Target, the zinc import ATP-binding protein ZnuC of Shigella dysenteriae serotype 1: MTSLVSLENVSVSFGQRRVLSDVSLELKPGKILTLLGPNGAGKSTLVRVVLGLVTPDEGVIKRNGKLRIGYVPQKLYLDTTLPLTVKRFLRLRPGTHKEDILPALKRVQAGHLINAPMQKLSGGETQRVLLARALLNRPQLLVLDEPTQGVDVNGQVALYDLIDQLRRELDCGVLMVSHDLHLVMAKTDEVLCLNHHICCSGTPEVVSLHPEFISMFGPRGAEQLGIYRHHHNHRHDLQGRIVLRRGNDRS

Starting design, a 68-residue minibinder: DEEEEFKKFFRRFLRYLLRNGDEDVREIAQYFLNKLDDDGYRFSFETFFFFLFLFEFLFREFLEEENQ

The predicted pose of the binder on its target:
């Protein structure tokens, strides 16, 4: 049960502005950790720290030295005039073998797109191609930044099912940033609520009852976590313990 | 000020790609070098970070060269 990545009390500032404060997390094989939080909470900075693209000002990062990461960014910004087919996009990744391209695309149900221009893809098609590129790294960790952005509801369900399937097949860890609470939470093992620091964490059930989560996402967000809480309403120790640590006495 | 230093850094990386990349990488690097010289081109950090991730192995080699 060795961590793929461990952040210990990580802080990041840009100039005088502290973006991340005292953040700790672990990413483990076969486990999905979902990062929630408002815009501007530092989610993108935290992702970049995990990827090794931003060095923290304080704290420790422990990483398996040979860790292979597959990254799917929130937004693919391509110049509209750049002549870039899906095939060419995947070949730009160093170490990509030509015989691996079509199988990787087929694995994400995008084999038919191999000759399509990247700029002409739908949101869902783009996300599948980015996921195929991530798989070419033979990843031990997938980092997915808003992977269903710009995808319709049916496509979002299919994409989350695909991500869960791939995670199981590869036994890879997943760090996911998402705003789609009900679809993500059905598949995730742990949730972290970020607002420059970790406001709450735990399983989806535990987090959905946390006052900080409810404050952040409202009662409707808590309901979207699939909370049918007849059982939880009768289990005061779990709610009490979490509430007392973050509850009215702290406010 | 920081943007201009960042653009200078990005140009050095693109020139590294021209020297050390294959044909496809070199074409893309030249394309962006030309775009950075275009007065109408608006540079974005999102494009830069995507570029770093796209060419991760070459970027790590570039950083080693820069630190010598």
């Amino acid at each position: 049960m060795t961590s793929l990545v461990s952040l210990e009390n990580v802080s990041v500032s840009f100039g005088q502005r502290r973006v991340l404060s005292d953040v700790s997390l672990e990413l483990k094989p076969g486990k999905i950790l979902t990062l929630l939080g408002p815009n501007g909470a530092g989610k993108s900075t935290l992702v970049r720290v995990v990827l090794g693209l931003v060095t923290p000002d304080e704290g420790v990062i422990k990483r398996n030295g040979k860790l292979r990461i597959g990254y799917v960014p929130q937004k693919l910004y391509l110049d509209t005039t750049l002549p870039l087919t899906v095939k060419r996009f995947l070949r730009l990744r160093p170490g990509t073998h030509k015989e691996d391209i079509l199988p990787a695309l087929k694995r994400v149900q995008a084999g038919h797109l191999i000759n399509a221009p990247m700029q002409k893809l739908s949101g869902g098609e783009t996300q599948r191609v980015l996921l195929a590129r991530a798989l070419l790294n033979r990843p031990q960790l997938l980092v997915l930044d808003e992977p269903t952005q710009g995808v319709d509801v049916n496509g979002q369900v299919a994409l989350y099912d695909l991500i869960d399937q791939l995670r199981r097949e590869l036994d890879c860890g997943v760090l996911m940033v998402s705003h789609d609470l009900h679809l993500v939470m059905a598949k995730t093992d742990e949730v972290l609520c970020l607002n420059h620091h970790i406001c709450c964490s735990g399983t989806p059930e535990v987090v959905s009852l946390h006052p900080e989560f409810i404050s952040m996402f409202g009662p409707r967000g808590a309901e979207q976590l699939g909370i049918y809480r007849h059982h939880h309403n009768h289990r005061h120790d779990l709610q009490g313990r979490i509430v007392l640590r973050r509850g009215n006495d702290r406010s | 000020d920081e943007e201009e230093e960042f653009k200078k850094f990005f140009r050095r990386f693109l020139r590294y790609l021209l020297r050390n990349g294959d044909e496809d990488v070199r074409e893309i690097a030249q394309y962006f070098l030309n775009k950075l010289d275009d007065d109408g081109y608006r540079f974005s950090f999102e494009t830069f970070f995507f570029f770093l991730f796209l060419f991760e192995f070459l970027f790590r080699e570039f950083l080693e060269e820069e630190n010598q």

The site on the target combined a largely hydrophobic surface (Tyr71, Leu76, Leu82, Phe89, Leu92) with charged residues (Arg48, Asp79, Arg88, Arg133) and adjoining loops. The binder met it with its second helix (including positions 24 to 35) and third helix (including positions 46 to 63). All structures and outcomes here came from computed predictions, not measurements. Each design was compared with the best one up to that point, called the parent sequence.

The first design carried I28D and F50V. Binder Ile28 had rested against target Leu82 and Leu92, and binder Phe50 against target Leu76 and Phe89. Association was predicted to be strongly disfavored relative to the parent sequence, which was retained. No reliable binding mode emerged. Placing a charge against leucines was plausibly costly, although the smaller residue at 50 may have contributed.

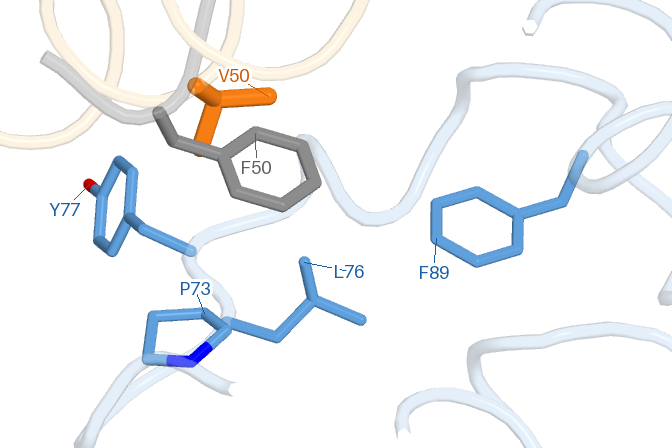
F50V, laid onto the earlier design's pose, near target Leu76 and Phe89, with the old side chain gray, the new one orange and target residues blue. Each close-up shows one of several predicted models, with close polar atoms joined by dashes; only those that persist from model to model count as bonds in the text.

V25Y altered a valine that only grazed target Leu92, and F50L altered the ring lying against target Leu76 and Phe89. With both introduced, binding was expected to weaken, and neither was kept. The binder's placement was uncertain, so crowding at 25 could not be distinguished from altered packing at 50.

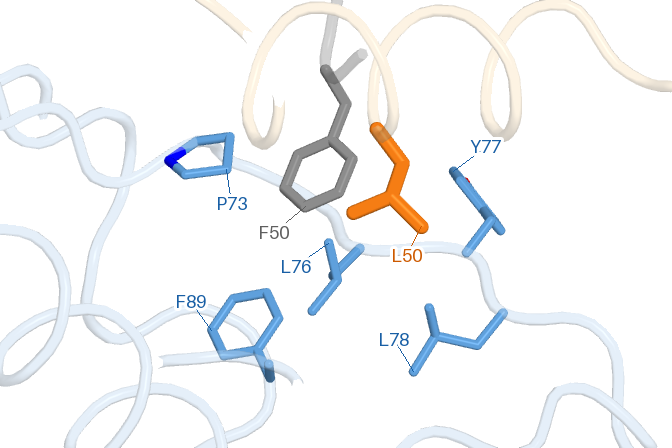
F50L near target Leu76, Tyr77 and Phe89.

F53L and F55Y replaced the binder phenylalanines contacting target Tyr71 and Leu92, respectively. The change hurt predicted binding and was discarded. The complex could not be modeled with confidence. Losing the ring at 53, or bringing a hydroxyl near the target leucine, may have been responsible.

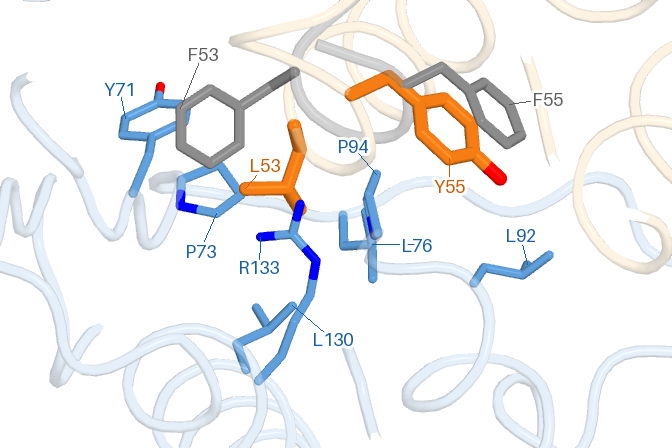
F53L and F55Y near target Tyr71 and Leu92.

D24E lengthened an acid paired with target Arg88, while F57Y modified a ring at the fringe of target Pro94. Predicted affinity was neither gained nor lost, and the parent sequence stood. Binder Glu24 kept the salt bridge, Tyr57 settled against target Pro94, and Phe50 picked up target Tyr77. Both replacements apparently conserved the relevant chemistry.

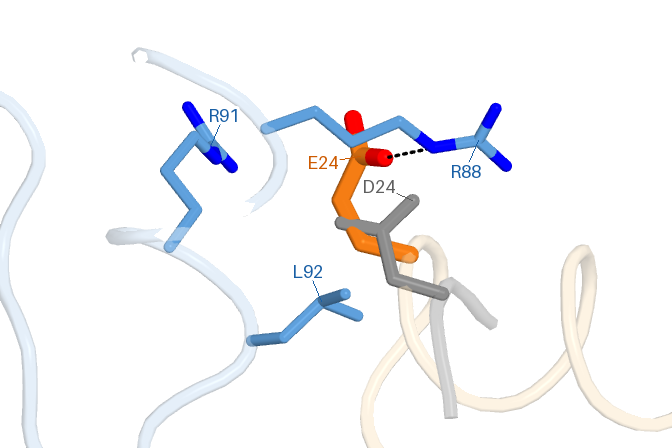
D24E near target Arg88, Arg91 and Leu92.

F53W and L54V were tested together. Binder Phe53 had touched target Tyr71, and binder Leu54 had touched target Phe89 and Leu92 while its backbone hydrogen-bonded to target Arg133. Computed affinity was roughly maintained, and the pair was not adopted. Binder Trp53 additionally reached target Leu51 and Ile69, but Val54 lost target Phe89 and Ile28 lost target Leu82. Gains and losses may have canceled.

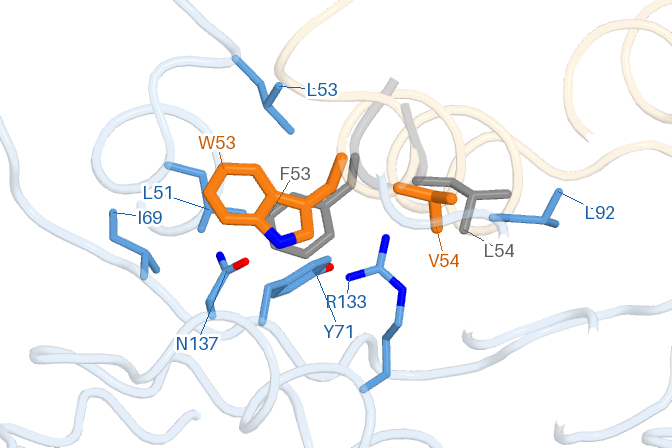
F53W and L54V near target Leu51, Ile69, Tyr71 and Leu92.

L54Y enlarged the leucine lying against target Phe89 and Leu92, and F57E placed an acid at the marginal contact with target Pro94. The models suggested looser binding, so the parent sequence remained. No dependable pose was found. Tyrosine may have been too bulky at 54, but the glutamate could not be excluded as the cause.

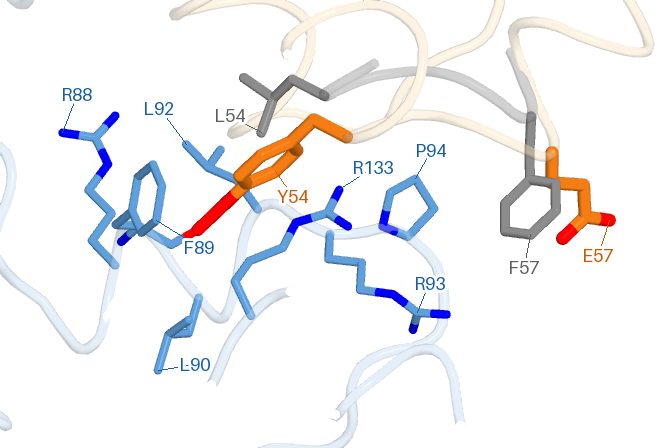
L54Y and F57E near target Phe89, Leu92 and Pro94.

The next design combined F53Y, at the contact with target Tyr71, and L58Y, at a position with no consistent partner. Its predicted association was favored, and it became the parent sequence. Binder Tyr53 lay among target Tyr71, Pro73, Leu76, Phe89, Leu130 and Arg133, its backbone hydrogen-bonding to that arginine, and binder Tyr58 met target Pro94. Tyrosine probably suited a hydrophobic pocket with a polar edge, although either replacement could have supplied the gain.

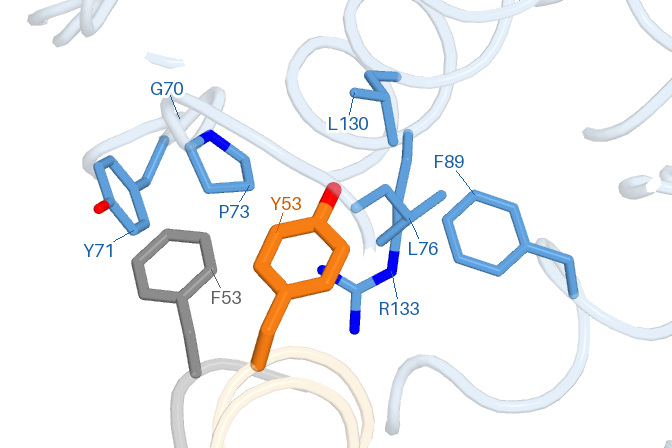
F53Y among target Tyr71, Pro73, Leu76, Phe89, Leu130 and Arg133.

F50Y modified a ring now contacting target Leu76, Leu78 and Leu82, and Y58R replaced the ring on target Pro94. With these introduced, binding was expected to weaken, and they were dropped. Binder Tyr50 exchanged target Leu82 for Tyr77, and binder Arg58 still touched the proline. Despite added contacts elsewhere, a positive charge at 58 may have been unwelcome near target Arg93.

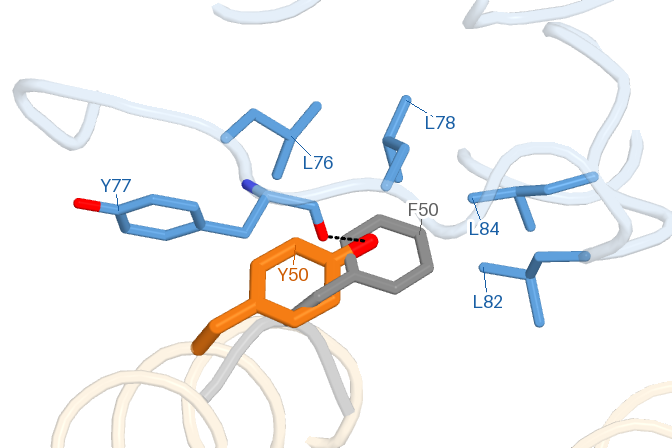
F50Y near target Leu76, Tyr77, Leu78 and Leu82.

I28E put an acid where isoleucine had contacted target Leu92, and Y53F removed the hydroxyl from the ring in the pocket around target Tyr71 and Arg133. The change hurt predicted binding severely and was not kept. No trustworthy pose resulted. Because the starting design had accommodated Phe53, suspicion fell on the acid at 28, though the hydroxyl may also have mattered.

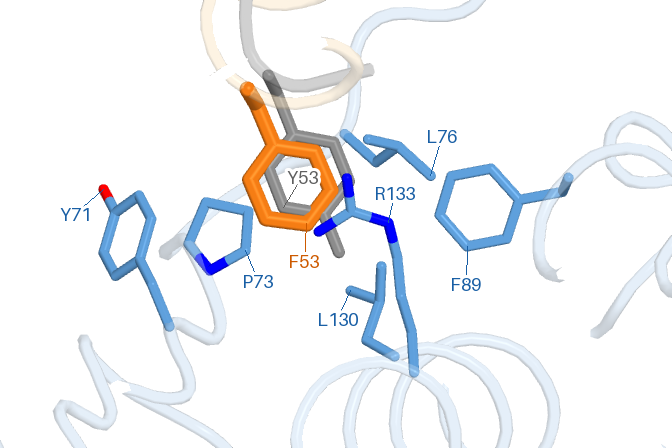
Y53F near target Tyr71, Phe89 and Arg133.

F55H replaced the ring against target Leu92, and E56A shortened a residue lacking a regular partner. Predicted affinity fell, leaving the parent sequence in place. The binding mode was unresolved. Histidine, being more polar than phenylalanine, was probably a poorer match for leucine.

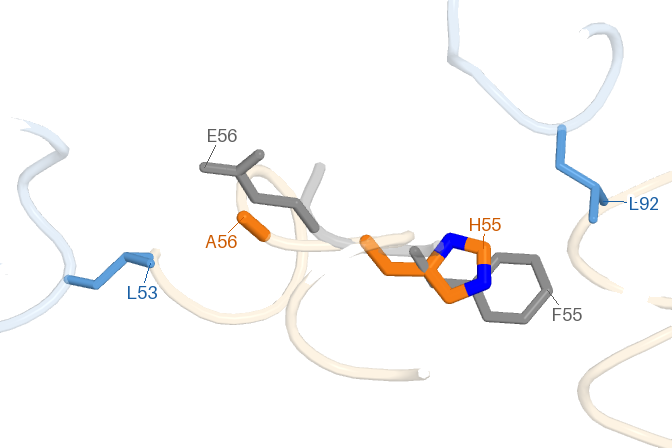
F55H and E56A near target Leu53 and Leu92.

Y31W and F57D followed. Binder Tyr31 had hydrogen-bonded to target Thr81 and touched target Thr81, Leu82 and Pro83, while binder Phe57 had rested on target Pro94. Computed affinity improved, and both were carried forward. Binder Trp31 extended the packing to target Asp79 and hydrogen-bonded to the Thr81 backbone. Binder Asp57 kept the proline contact and formed a salt bridge with target Arg93. Broader loop coverage and charge pairing were both plausible contributors.

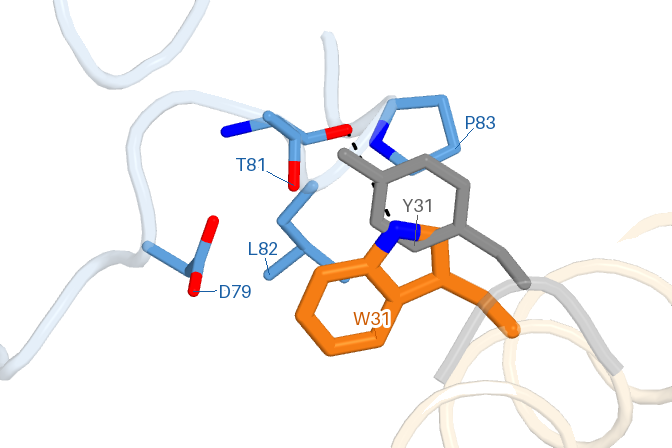
Y31W near target Asp79, Thr81, Leu82 and Pro83.

F49W enlarged a ring that by now only brushed target Arg48, and L52V shortened a residue with no persistent contact. The modeled complex suggested tighter binding, making this the parent sequence. Binder Trp49 lay against target Arg48 and Val54. Binder Val52, Phe59 and Arg60 met target Leu53, and binder Glu56 met target Tyr71. Closer seating of the third helix apparently outweighed a few second-helix losses, including the Trp31 hydrogen bond.

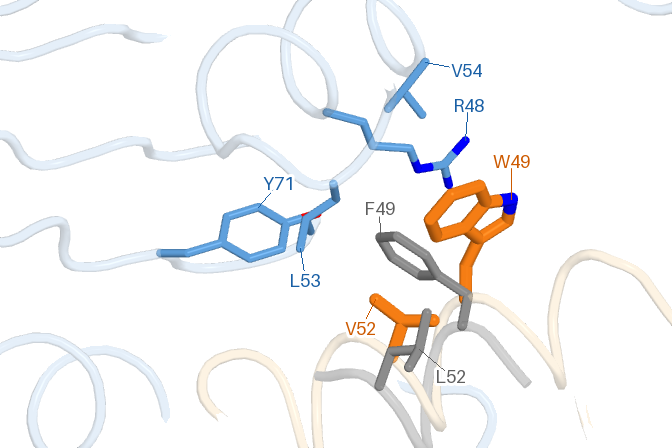
F49W and L52V near target Arg48, Leu53 and Val54.

E46K reversed a charge beside target Tyr77, and F50T replaced the ring contacting target Leu76, Tyr77, Leu78 and Leu82. Association was predicted to be favored over the parent sequence, and both were adopted. Binder Lys46 stayed against target Tyr77. Binder Thr50 gave up target Leu82 but hydrogen-bonded to the Tyr77 backbone, and binder Tyr53 gained a further hydrogen bond to target Arg133. A small hydroxyl-bearing residue may have suited the loop backbone, although its effect was not separated from that of the lysine.

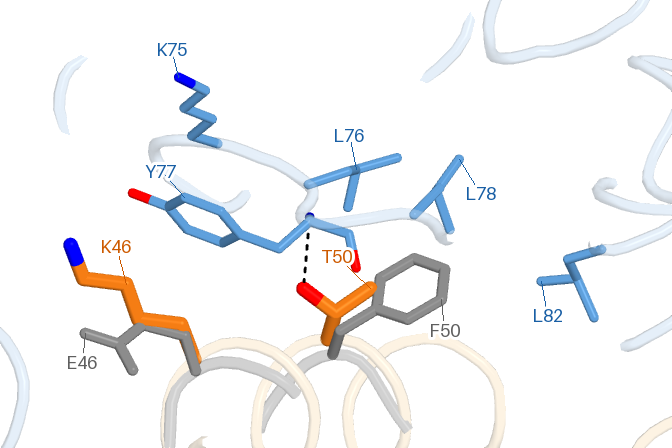
F50T and E46K near target Leu76, Tyr77 and Leu78.

F55Y again modified the contact with target Leu92, and R60H replaced an arginine hydrogen-bonded to the backbone of target Leu51. With these introduced, binding was expected to weaken greatly, and neither was retained. Binder Tyr55 still touched the leucine, while His60 met target Gly52 and Leu53 without the hydrogen bond. Binder Glu56 gained a salt bridge to target Arg93, but Ile28, Trp49 and Tyr53 each lost an interaction, suggesting a shift of the whole binder.

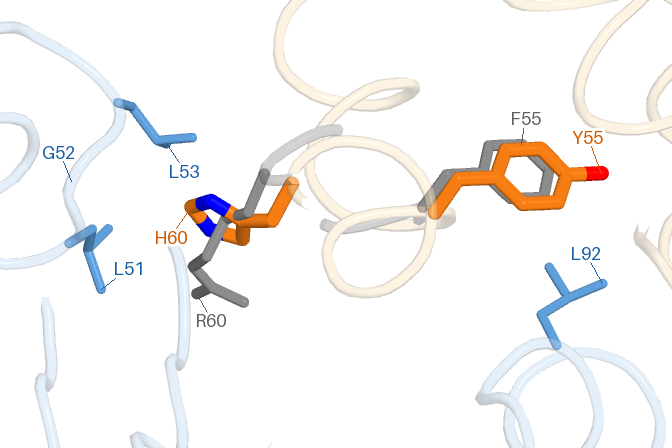
R60H and F55Y near target Leu51, Gly52, Leu53 and Leu92.

V52W enlarged the residue against target Leu53, and Y58F removed the hydroxyl from the ring on target Pro94. The change hurt predicted binding markedly and was discarded. Binder Phe58 kept the proline contact, but Trp52 found no stable partner. Binder Trp49 lost both target Arg48 and Val54, and Tyr53 lost its added hydrogen bond. Bulk at 52 may have pushed the third helix away, a loss that new contacts elsewhere did not offset.

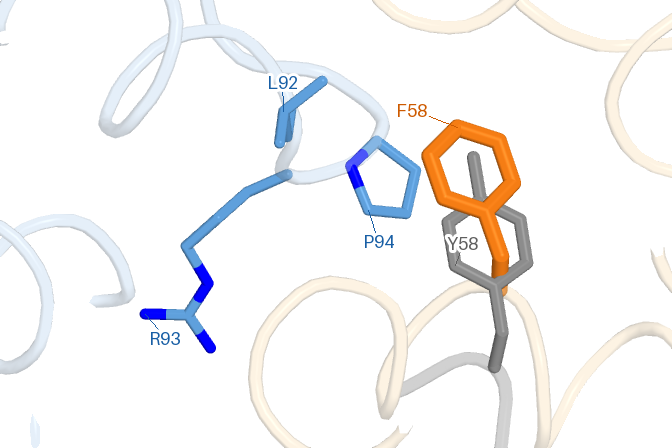
Y58F near target Leu92, Arg93 and Pro94.

D57E lengthened the acid paired with target Arg93, and F59L replaced a ring on target Leu53. Predicted affinity decreased, and the parent sequence was kept. Binder Glu57 preserved the salt bridge, but Leu59 and Val52 no longer held target Leu53, and Trp49 and Glu56 also lost contacts. The ring at 59 may have helped seat this helix, although the longer acid could also have displaced it.

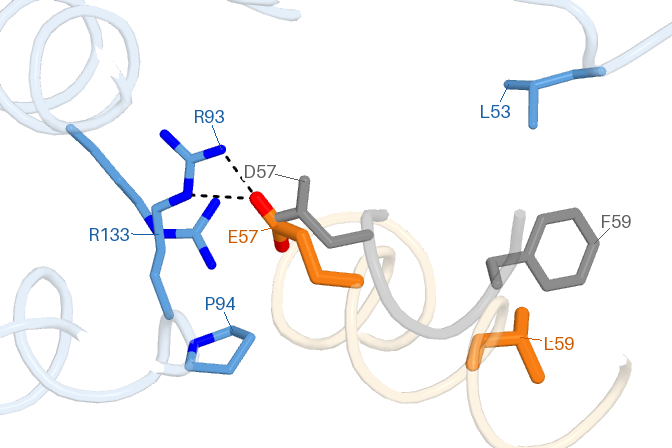
D57E and F59L near target Leu53, Arg93 and Pro94.

The best design overall carried Y31W, E46K, F49W, F50T, L52V, F53Y, F57D and L58Y. It was predicted to bind far better than the starting design, with a confidently modeled interface.

Final sequence: DEEEEFKKFFRRFLRYLLRNGDEDVREIAQWFLNKLDDDGYRFSFKTFWTFVYLFEDYFREFLEEENQ

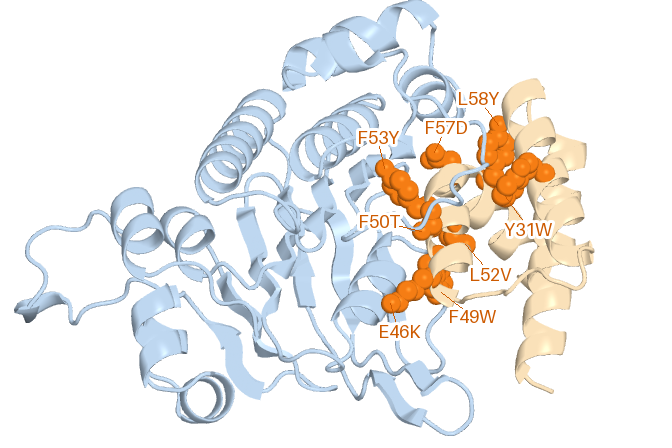
The whole final complex, with the target pale blue, the binder pale orange and side chains differing from the start as orange spheres.

Because replacements were always paired, individual preferences remained inferences. The predictions favored a binder with tyrosine at 53, in the pocket between target Tyr71, Phe89 and Arg133, and hydrophobic Ile28, Leu54 and Phe55 around target Leu92. They also favored tryptophan at 31 and 49 to cover the flanking loops, tyrosine at 58 on target Pro94, and a compact Val52 with Phe59 against target Leu53. Favored polar contacts were acids at binder 24 and 27 facing target Arg88, aspartate at 57 facing target Arg93, threonine at 50 (with Lys46) at target Tyr77, and arginine at 60 reaching the target Leu51 backbone. The predictions argued against acids at 28, more polar rings at 55, bulky aromatics at 52 or 54, and glutamate at 57.